The target is a PqqD family peptide modification chaperone from Halobacillus, or possibly one domain of it. Its site combines a stretch of strand, a neighboring helix and a few loop residues, offering both backbone to pair with and side chains to pack against.

Target sequence: MRPLLKRKKQYEVVEMDKEWMVLDLEAYTITTLNEVGSFCWSILHEDKSLEDMVEMVAEEYRMEPRDVEHDVTLFINKMKHVGLIEHVS

The starting binder was a 121-residue nanobody: EVQLVESGGGLVQPGGSLRLSCAASGSISNLYLMAWYRQAPGKGRELVAGIYSDGSTNYADSVKGRFTISRDNAKNTLYLQMNSLRPEDTAVYYCAFIESLSGVNMLIEYWGQGTLVTVSS

A model of the two together, with the target as the first chain:
Amino acid sequence: MRPLLKRKKQYEVVEMDKEWMVLDLEAYTITTLNEVGSFCWSILHEDKSLEDMVEMVAEEYRMEPRDVEHDVTLFINKMKHVGLIEHVS
Amino acid sequence: EVQLVESGGGLVQPGGSLRLSCAASGSISNLYLMAWYRQAPGKGRELVAGIYSDGSTNYADSVKGRFTISRDNAKNTLYLQMNSLRPEDTAVYYCAFIESLSGVNMLIEYWGQGTLVTVSS
């Protein structure tokens, strides 16, 4: 069974053009996401596995999954470290 | 998770000195900038001083020669030594750590809640 990821809480999000700023008012952080990062954040409105996210990014941007896997993994690991997403327990 | 806490603010007479501290409660692996900002009442927030990842520093013209930014990596702490203080330095001072992940074009700003510095006779 592949582990799922979810947003840890509901966050304030400011959208400007195709960039999103995710505000964590409890931790006092602002995370600015580019277009691809904003897409990743948006698809986490439902719980997704890392593998699902890689496939969805690859499909949306017409790339091979292997060509985006590293960047999606970095995104997920940093978002977990910042405290914006977590594994579903 | 990372939290920043400023301390060292207070009331001081013109010409006096203060040392601000900013302690981080966690690690940040891709720091681009560690900086102090300030915001005077009714004004916008401005950069006061920063230390970039390459060790270089930047100071606002208004504080050059009077303020010194420094850090203690062992304690995960950023400092601002403020000498020859003027009434114009009165503001809430904020600590900010900026992380940049170039591989994913992600910018993460960590902010403290601020510490008040009042310079008044």
């Amino acid at each position: 069974m592949r582990p799922l990821l979810k947003r840890k809480k509901q966050y304030e999000v400011v959208e400007m053009d195709k960039e999103w700023m995710v505000l964590d008012l409890e931790a006092y952080t602002i995370t600015t996401l580019n277009e691809v990062g904003s897409f990743c954040w948006s698809i986490l409105h439902e719980d997704k596995s890392l593998e699902d996210m890689v496939e969805m990014v690859a499909e949306e941007y017409r790339m091979e999954p292997r060509d985006v896997e590293h960047d999606v993994t970095l995104f997920i690991n940093k978002m977990k470290h910042v405290g914006l997403i977590e594994h579903v327990s | 998770e990372v939290q920043l806490v400023e301390s060292g603010g207070g009331l001081v007479q013109p010409g006096g000195s203060l040392r601000l501290s900013c302690a981080a409660s966690g690690s940040i692996s891709n720091l681009y900038l560690m900086a102090w900002y300030r915001q005077a009442p009714g004004k916008g927030r401005e950069l006061v001083a920063g230390i970039y990842s390459d060790g270089s520093t930047n100071y606002a013209d208004s504080v050059k020669g009077r303020f010194t930014i420094s850090r203690d990596n062992a304690k995960n702490t950023l400092y601002l030594q403020m000498n020859s203080l003027r009434p114009e330095d009165t503001a809430v001072y904020y600590c900010a750590f900026i992380e940049s992940l170039s591989g994913v074009n992600m910018l993460i700003e960590y902010w403290g809640q601020g510490t008040l510095v009042t310079v008044s006779s």

Numbering runs sequentially along each chain, without an antibody numbering scheme. Every structure and binding outcome here was computed, and none was measured.

At the start, the binder's L107, E109 and W111 made backbone hydrogen bonds with the target's T32, I30 and Y28. Binder M106, in CDR3, lay between that strand and the helix, while binder E99 formed a salt bridge with target K78. A script made the edits, all in the binder, and each variant was compared with the best design so far, the incumbent.

As I read the prediction, E109M was a large loss for binding. The CDR3 glutamate had packed against target I30 and paired with its backbone, but with methionine there was no reliable binding pose. Methionine can make the same backbone bond, so I infer that the side chain mattered too.

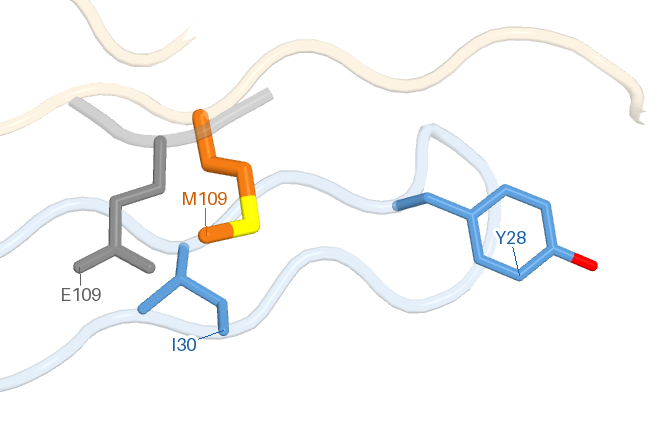
E109M beside target Y28 and I30, with the old side chain gray, the new one orange and target residues blue. In every panel, a dashed line is a polar contact in that particular model; only those that persist from model to model count as bonds in the text.

Relative to the incumbent, Y110F was predicted to bind worse. This CDR3 tyrosine had rested on target T29, and removing just its hydroxyl left the binder's placement uncertain. No hydrogen bond had been assigned to that hydroxyl, so the contacts don't explain the loss.

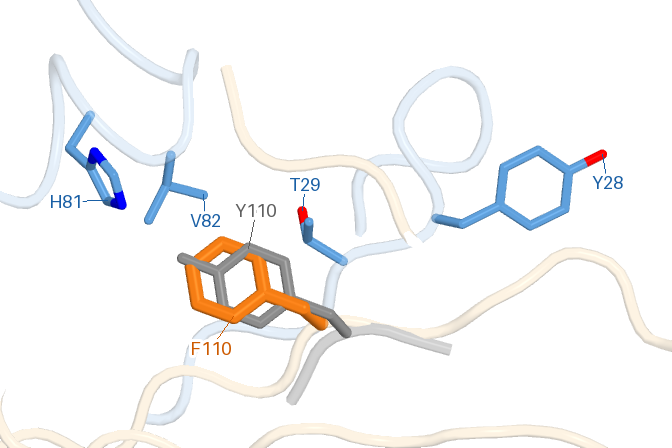
Y110F with target Y28, T29, H81 and V82.

The computed effect of M106N+E109L on binding was strongly unfavorable. Binder M106 had filled a largely hydrophobic pocket formed by target T31, L33, F75, K78 and M79, and E109 had lain against target I30. The variant had no dependable pose. Polar asparagine seems a poor match for that pocket, though losing the glutamate could also have been responsible.

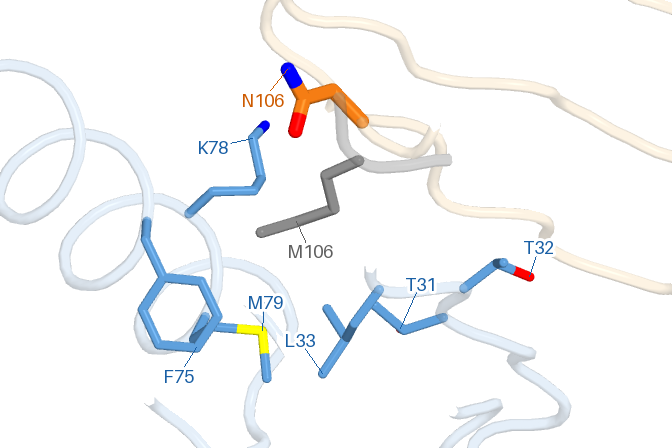
M106N, laid onto the earlier pose, with target T31, L33, F75, K78 and M79.

In the M106Y+Y110M variant, the modelled bond with the target was much weaker than in the incumbent. The edits put a rigid ring at the pocket position and removed the ring lying on target T29, and no convincing complex emerged. Crowding is plausible, but the two effects can't be separated.

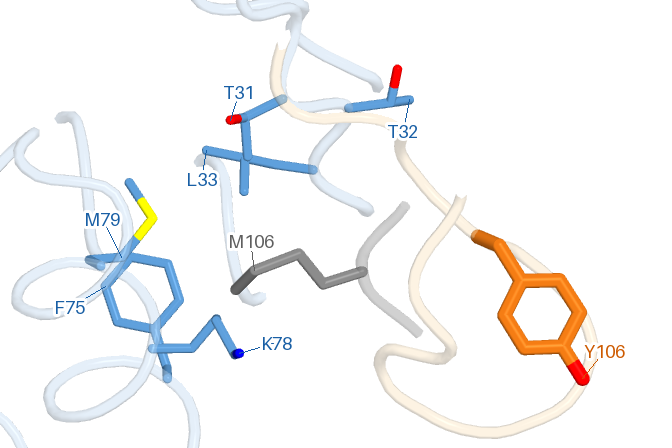
M106Y, laid onto the earlier pose, with target T31, L33, F75, K78 and M79.

By my reading, S100Y+I108T was a predicted gain for binding. CDR3 position 100 had no lasting target contact as either serine or tyrosine. Binder I108 had packed against target T31, K78 and V82, whereas threonine hydrogen-bonded to T31 and kept the V82 contact. Its hydroxyl and methyl appear to suit this half-polar spot, although the tyrosine may have helped indirectly. Both edits were carried forward.

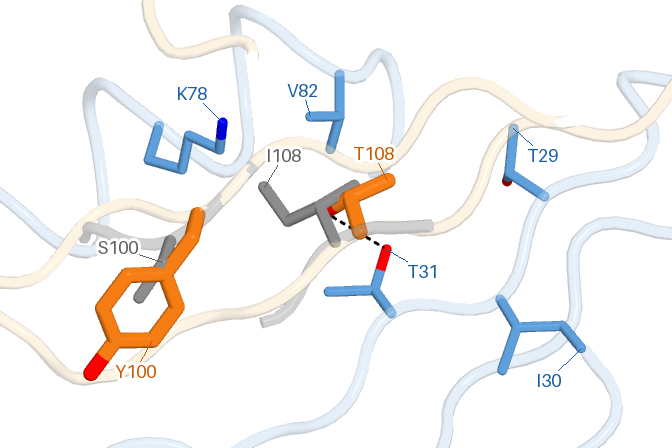
I108T and S100Y, with target T29, I30, T31, K78 and V82.

Against the new incumbent, S27Q+L107E was expected to bind far worse. Binder S27, in CDR1, had only grazed target H81, and glutamine made no persistent contact. CDR3 position 107 kept its backbone bond to target T32. These small changes don't account for so large a drop, but they show that a surviving backbone bond is no guarantee.

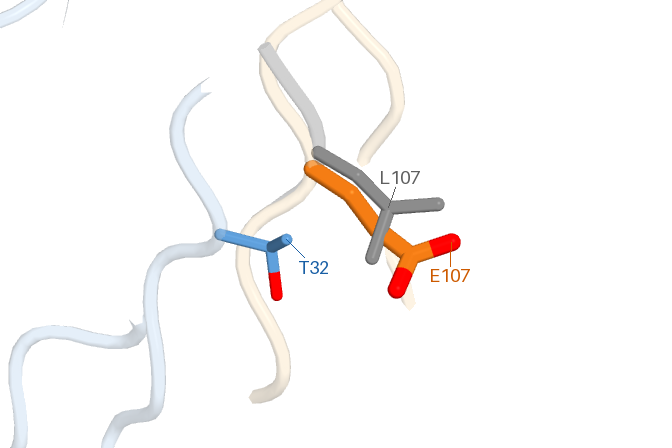
L107E beside target T32.

The predicted effect of M106I on binding was favorable. Isoleucine gave up methionine's contact with target T31 but kept L33, F75, K78 and M79. Elsewhere, binder S29 and E99 gained hydrogen bonds to target H81, and binder E1 no longer sat close to the like charge of target D24. A shorter, stiffer hydrophobic side chain may have seated the binder better. The edit joined the incumbent.

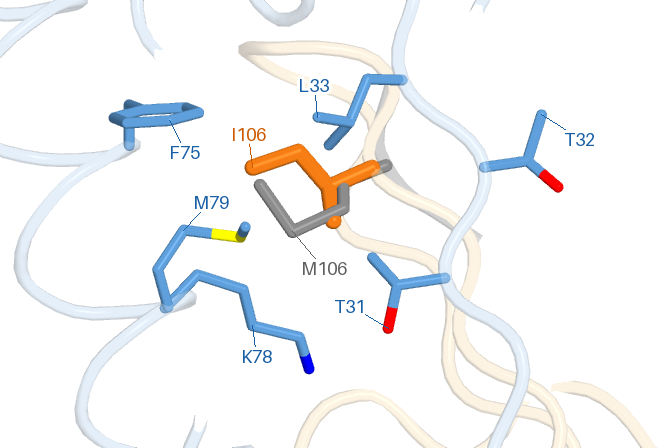
M106I with target T31, T32, L33, F75, K78 and M79.

With N105L, the computed hold on the target was far weaker than the incumbent's. The CDR3 asparagine had packed against N34 in a target loop, and leucine yielded no trustworthy pose. The two side chains are similar in size, which suggests that this spot preferred a polar partner.

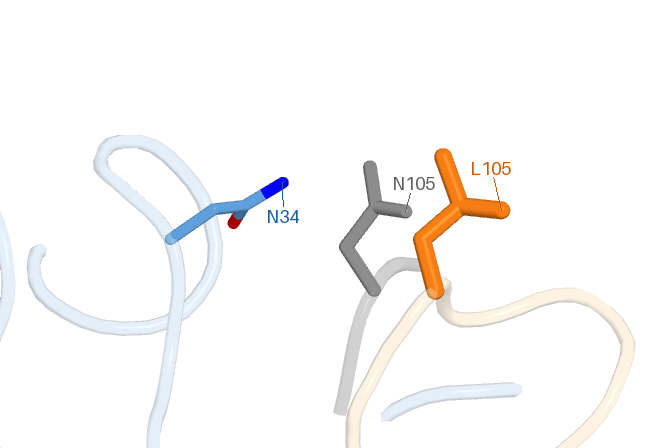
N105L, laid onto the earlier pose, beside target N34.

To my eye, T108I was a large predicted loss for binding. Instead of bonding to target T31 and touching V82, the restored isoleucine moved into the L33, F75, K78 and M79 pocket, where binder I106 had sat. The pose shifted: binder V2, E99 and L101 found new packing, but the S29 and E99 hydrogen bonds to target H81 disappeared, as did binder V104's contact with target L74. The starting design had accommodated I108 alongside M106, so the trouble may have been two isoleucines competing for one pocket.

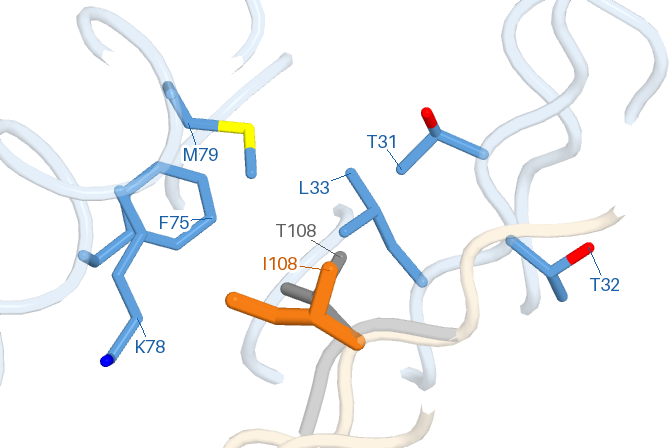
T108I, with the old binder laid onto the new pose, among target T31, L33, F75, K78 and M79.

Compared with the incumbent, T108R+E109R was predicted to bind much worse. Two long, positive side chains replaced the residues touching target T31, V82 and I30, and the binder found no clear position. Bulk or repulsion from target K78 could have contributed, but neither arginine was tried alone.

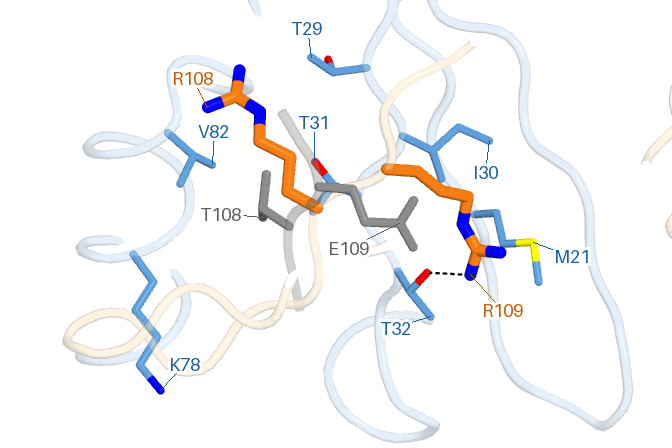
T108R and E109R with target I30, T31, T32, K78 and V82.

For S29T+L33R, both in the binder's CDR1, the modelled effect on binding was unfavorable. Threonine kept serine's hydrogen bond to target H81, packed against that residue and added a backbone bond to target K78. Binder position 33 had no consistent target contact before or after. The extra contacts don't explain the decline; the arginine may have acted indirectly.

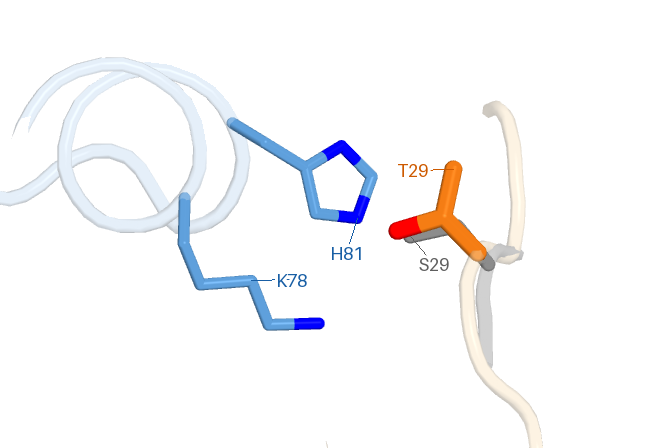
S29T with target K78 and H81.

In the E99W variant, the predicted association was far weaker than in the incumbent. This CDR3 glutamate had supplied both the salt bridge to target K78 and a hydrogen bond to H81. Bulky, uncharged tryptophan could not reproduce that pairing, which probably explains why no credible pose remained.

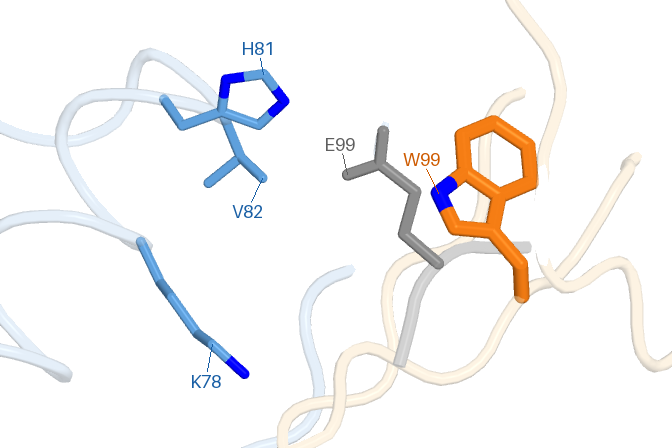
E99W with target K78, H81 and V82.

The way I see it, Y110N was a heavy loss for computed binding. With the ring on target T29 gone, the binder's placement was again unresolved. Since phenylalanine had also lost ground, though less, neither a ring nor a polar group alone seemed to replace tyrosine.

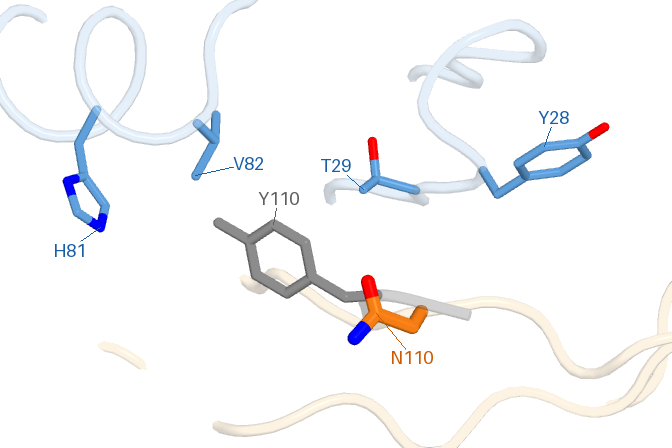
Y110N with target Y28, T29, H81 and V82.

Next to the incumbent, T108S was expected to bind far worse. Threonine had bonded to target T31 and packed against V82, while serine gave no well-defined complex. Serine retains the hydroxyl, so the missing methyl probably mattered, through packing or by steadying the backbone.

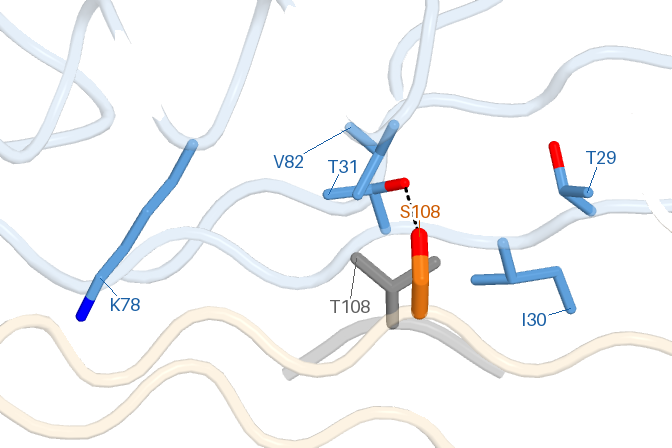
T108S with target T29, I30, T31, K78 and V82.

The predicted effect of S29T+T108I on binding was sharply unfavorable. Binder I108 again left target T31 and V82 for the hydrophobic pocket, and the pose moved. Binder T29 bonded to target K78 rather than H81. Binder V2, Q3 and S27 gained contacts, but E99, V104 and N105 lost theirs with target H81, L74 and N34, respectively. The resemblance to T108I alone points to the isoleucine as the main cause.

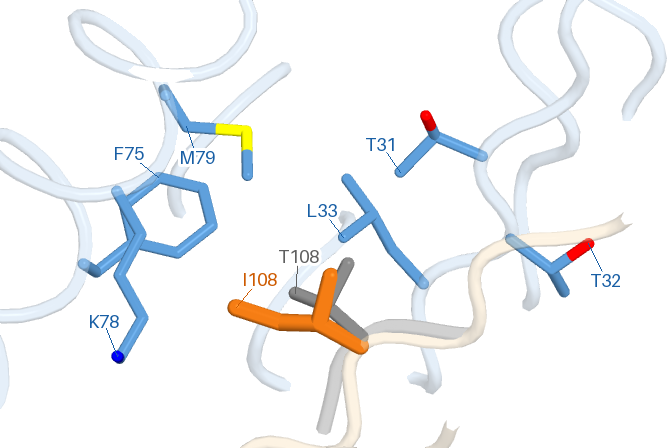
T108I, with the old binder laid onto the new pose, among target T31, L33, F75, K78 and M79.

With S27Q+N105T, the modelled grip on the target was much weaker than the incumbent's. Binder S27 had brushed target H81 and binder N105 had rested on target N34, but the variant could not be placed with confidence. Threonine may have been a poor shape for N34, although S27Q had appeared in an earlier loss and could have been at fault.

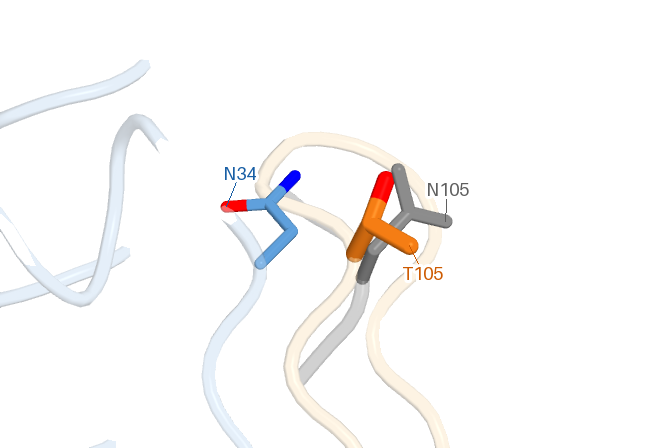
N105T beside target N34.

As I read it, N105D was a gain for predicted binding. Aspartate kept the packing against target N34 and added a hydrogen bond, plausibly because it preserves asparagine's shape while offering a stronger acceptor. CDR1 also engaged further: binder S29 packed against target H81 and made a backbone bond to K78, which binder N30 hydrogen-bonded as well. The edit was kept.

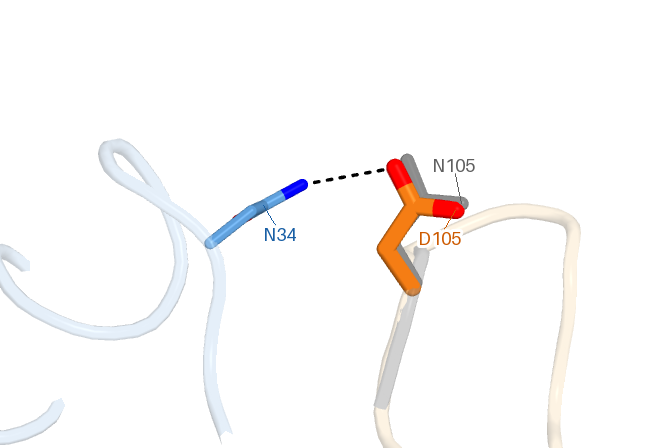
N105D beside target N34.

That variant was the best overall, carrying S100Y+N105D+M106I+I108T. It had a confidently modelled interface and was predicted to bind far better than the start.

Final sequence: EVQLVESGGGLVQPGGSLRLSCAASGSISNLYLMAWYRQAPGKGRELVAGIYSDGSTNYADSVKGRFTISRDNAKNTLYLQMNSLRPEDTAVYYCAFIEYLSGVDILTEYWGQGTLVTVSS

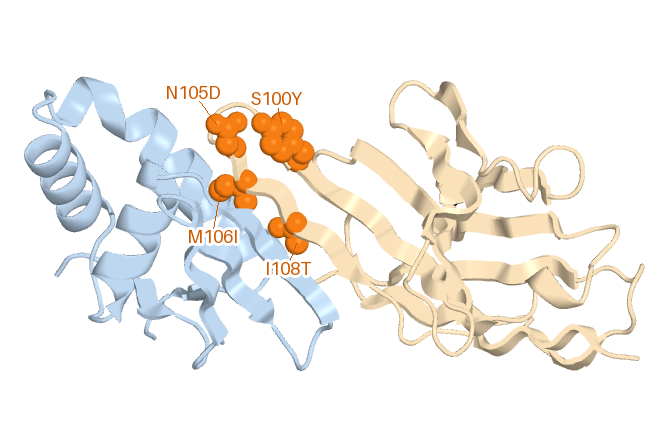
The final complex, with the target pale blue, the binder pale orange and side chains that differ from the start as orange spheres.

For this target, the predictions favored a binder that paired its backbone at 107, 109 and 111 with the target's T32, I30 and Y28, and set a compact hydrophobic side chain, isoleucine at 106, into the L33, F75, K78 and M79 pocket. Around that core they favored threonine at 108 to meet target T31 and V82, aspartate at 105 for target N34, and glutamate at 99 for target K78 and H81, supported by the binder's S29 and N30. Glutamate at 109 and tyrosine at 110 outperformed every replacement tried.

They argued against a second isoleucine at 108 competing for the pocket, trimming that position to serine, leucine at 105, and trading the charge at 99 for bulk. Asparagine or tyrosine at 106, glutamate at 107, glutamine at 27 and arginines along the paired strand also fared poorly, though only in combined edits. Added contacts were not enough by themselves, and the single edits that improved predicted binding were modest changes that kept their neighbors while adding hydrogen bonds to the interface.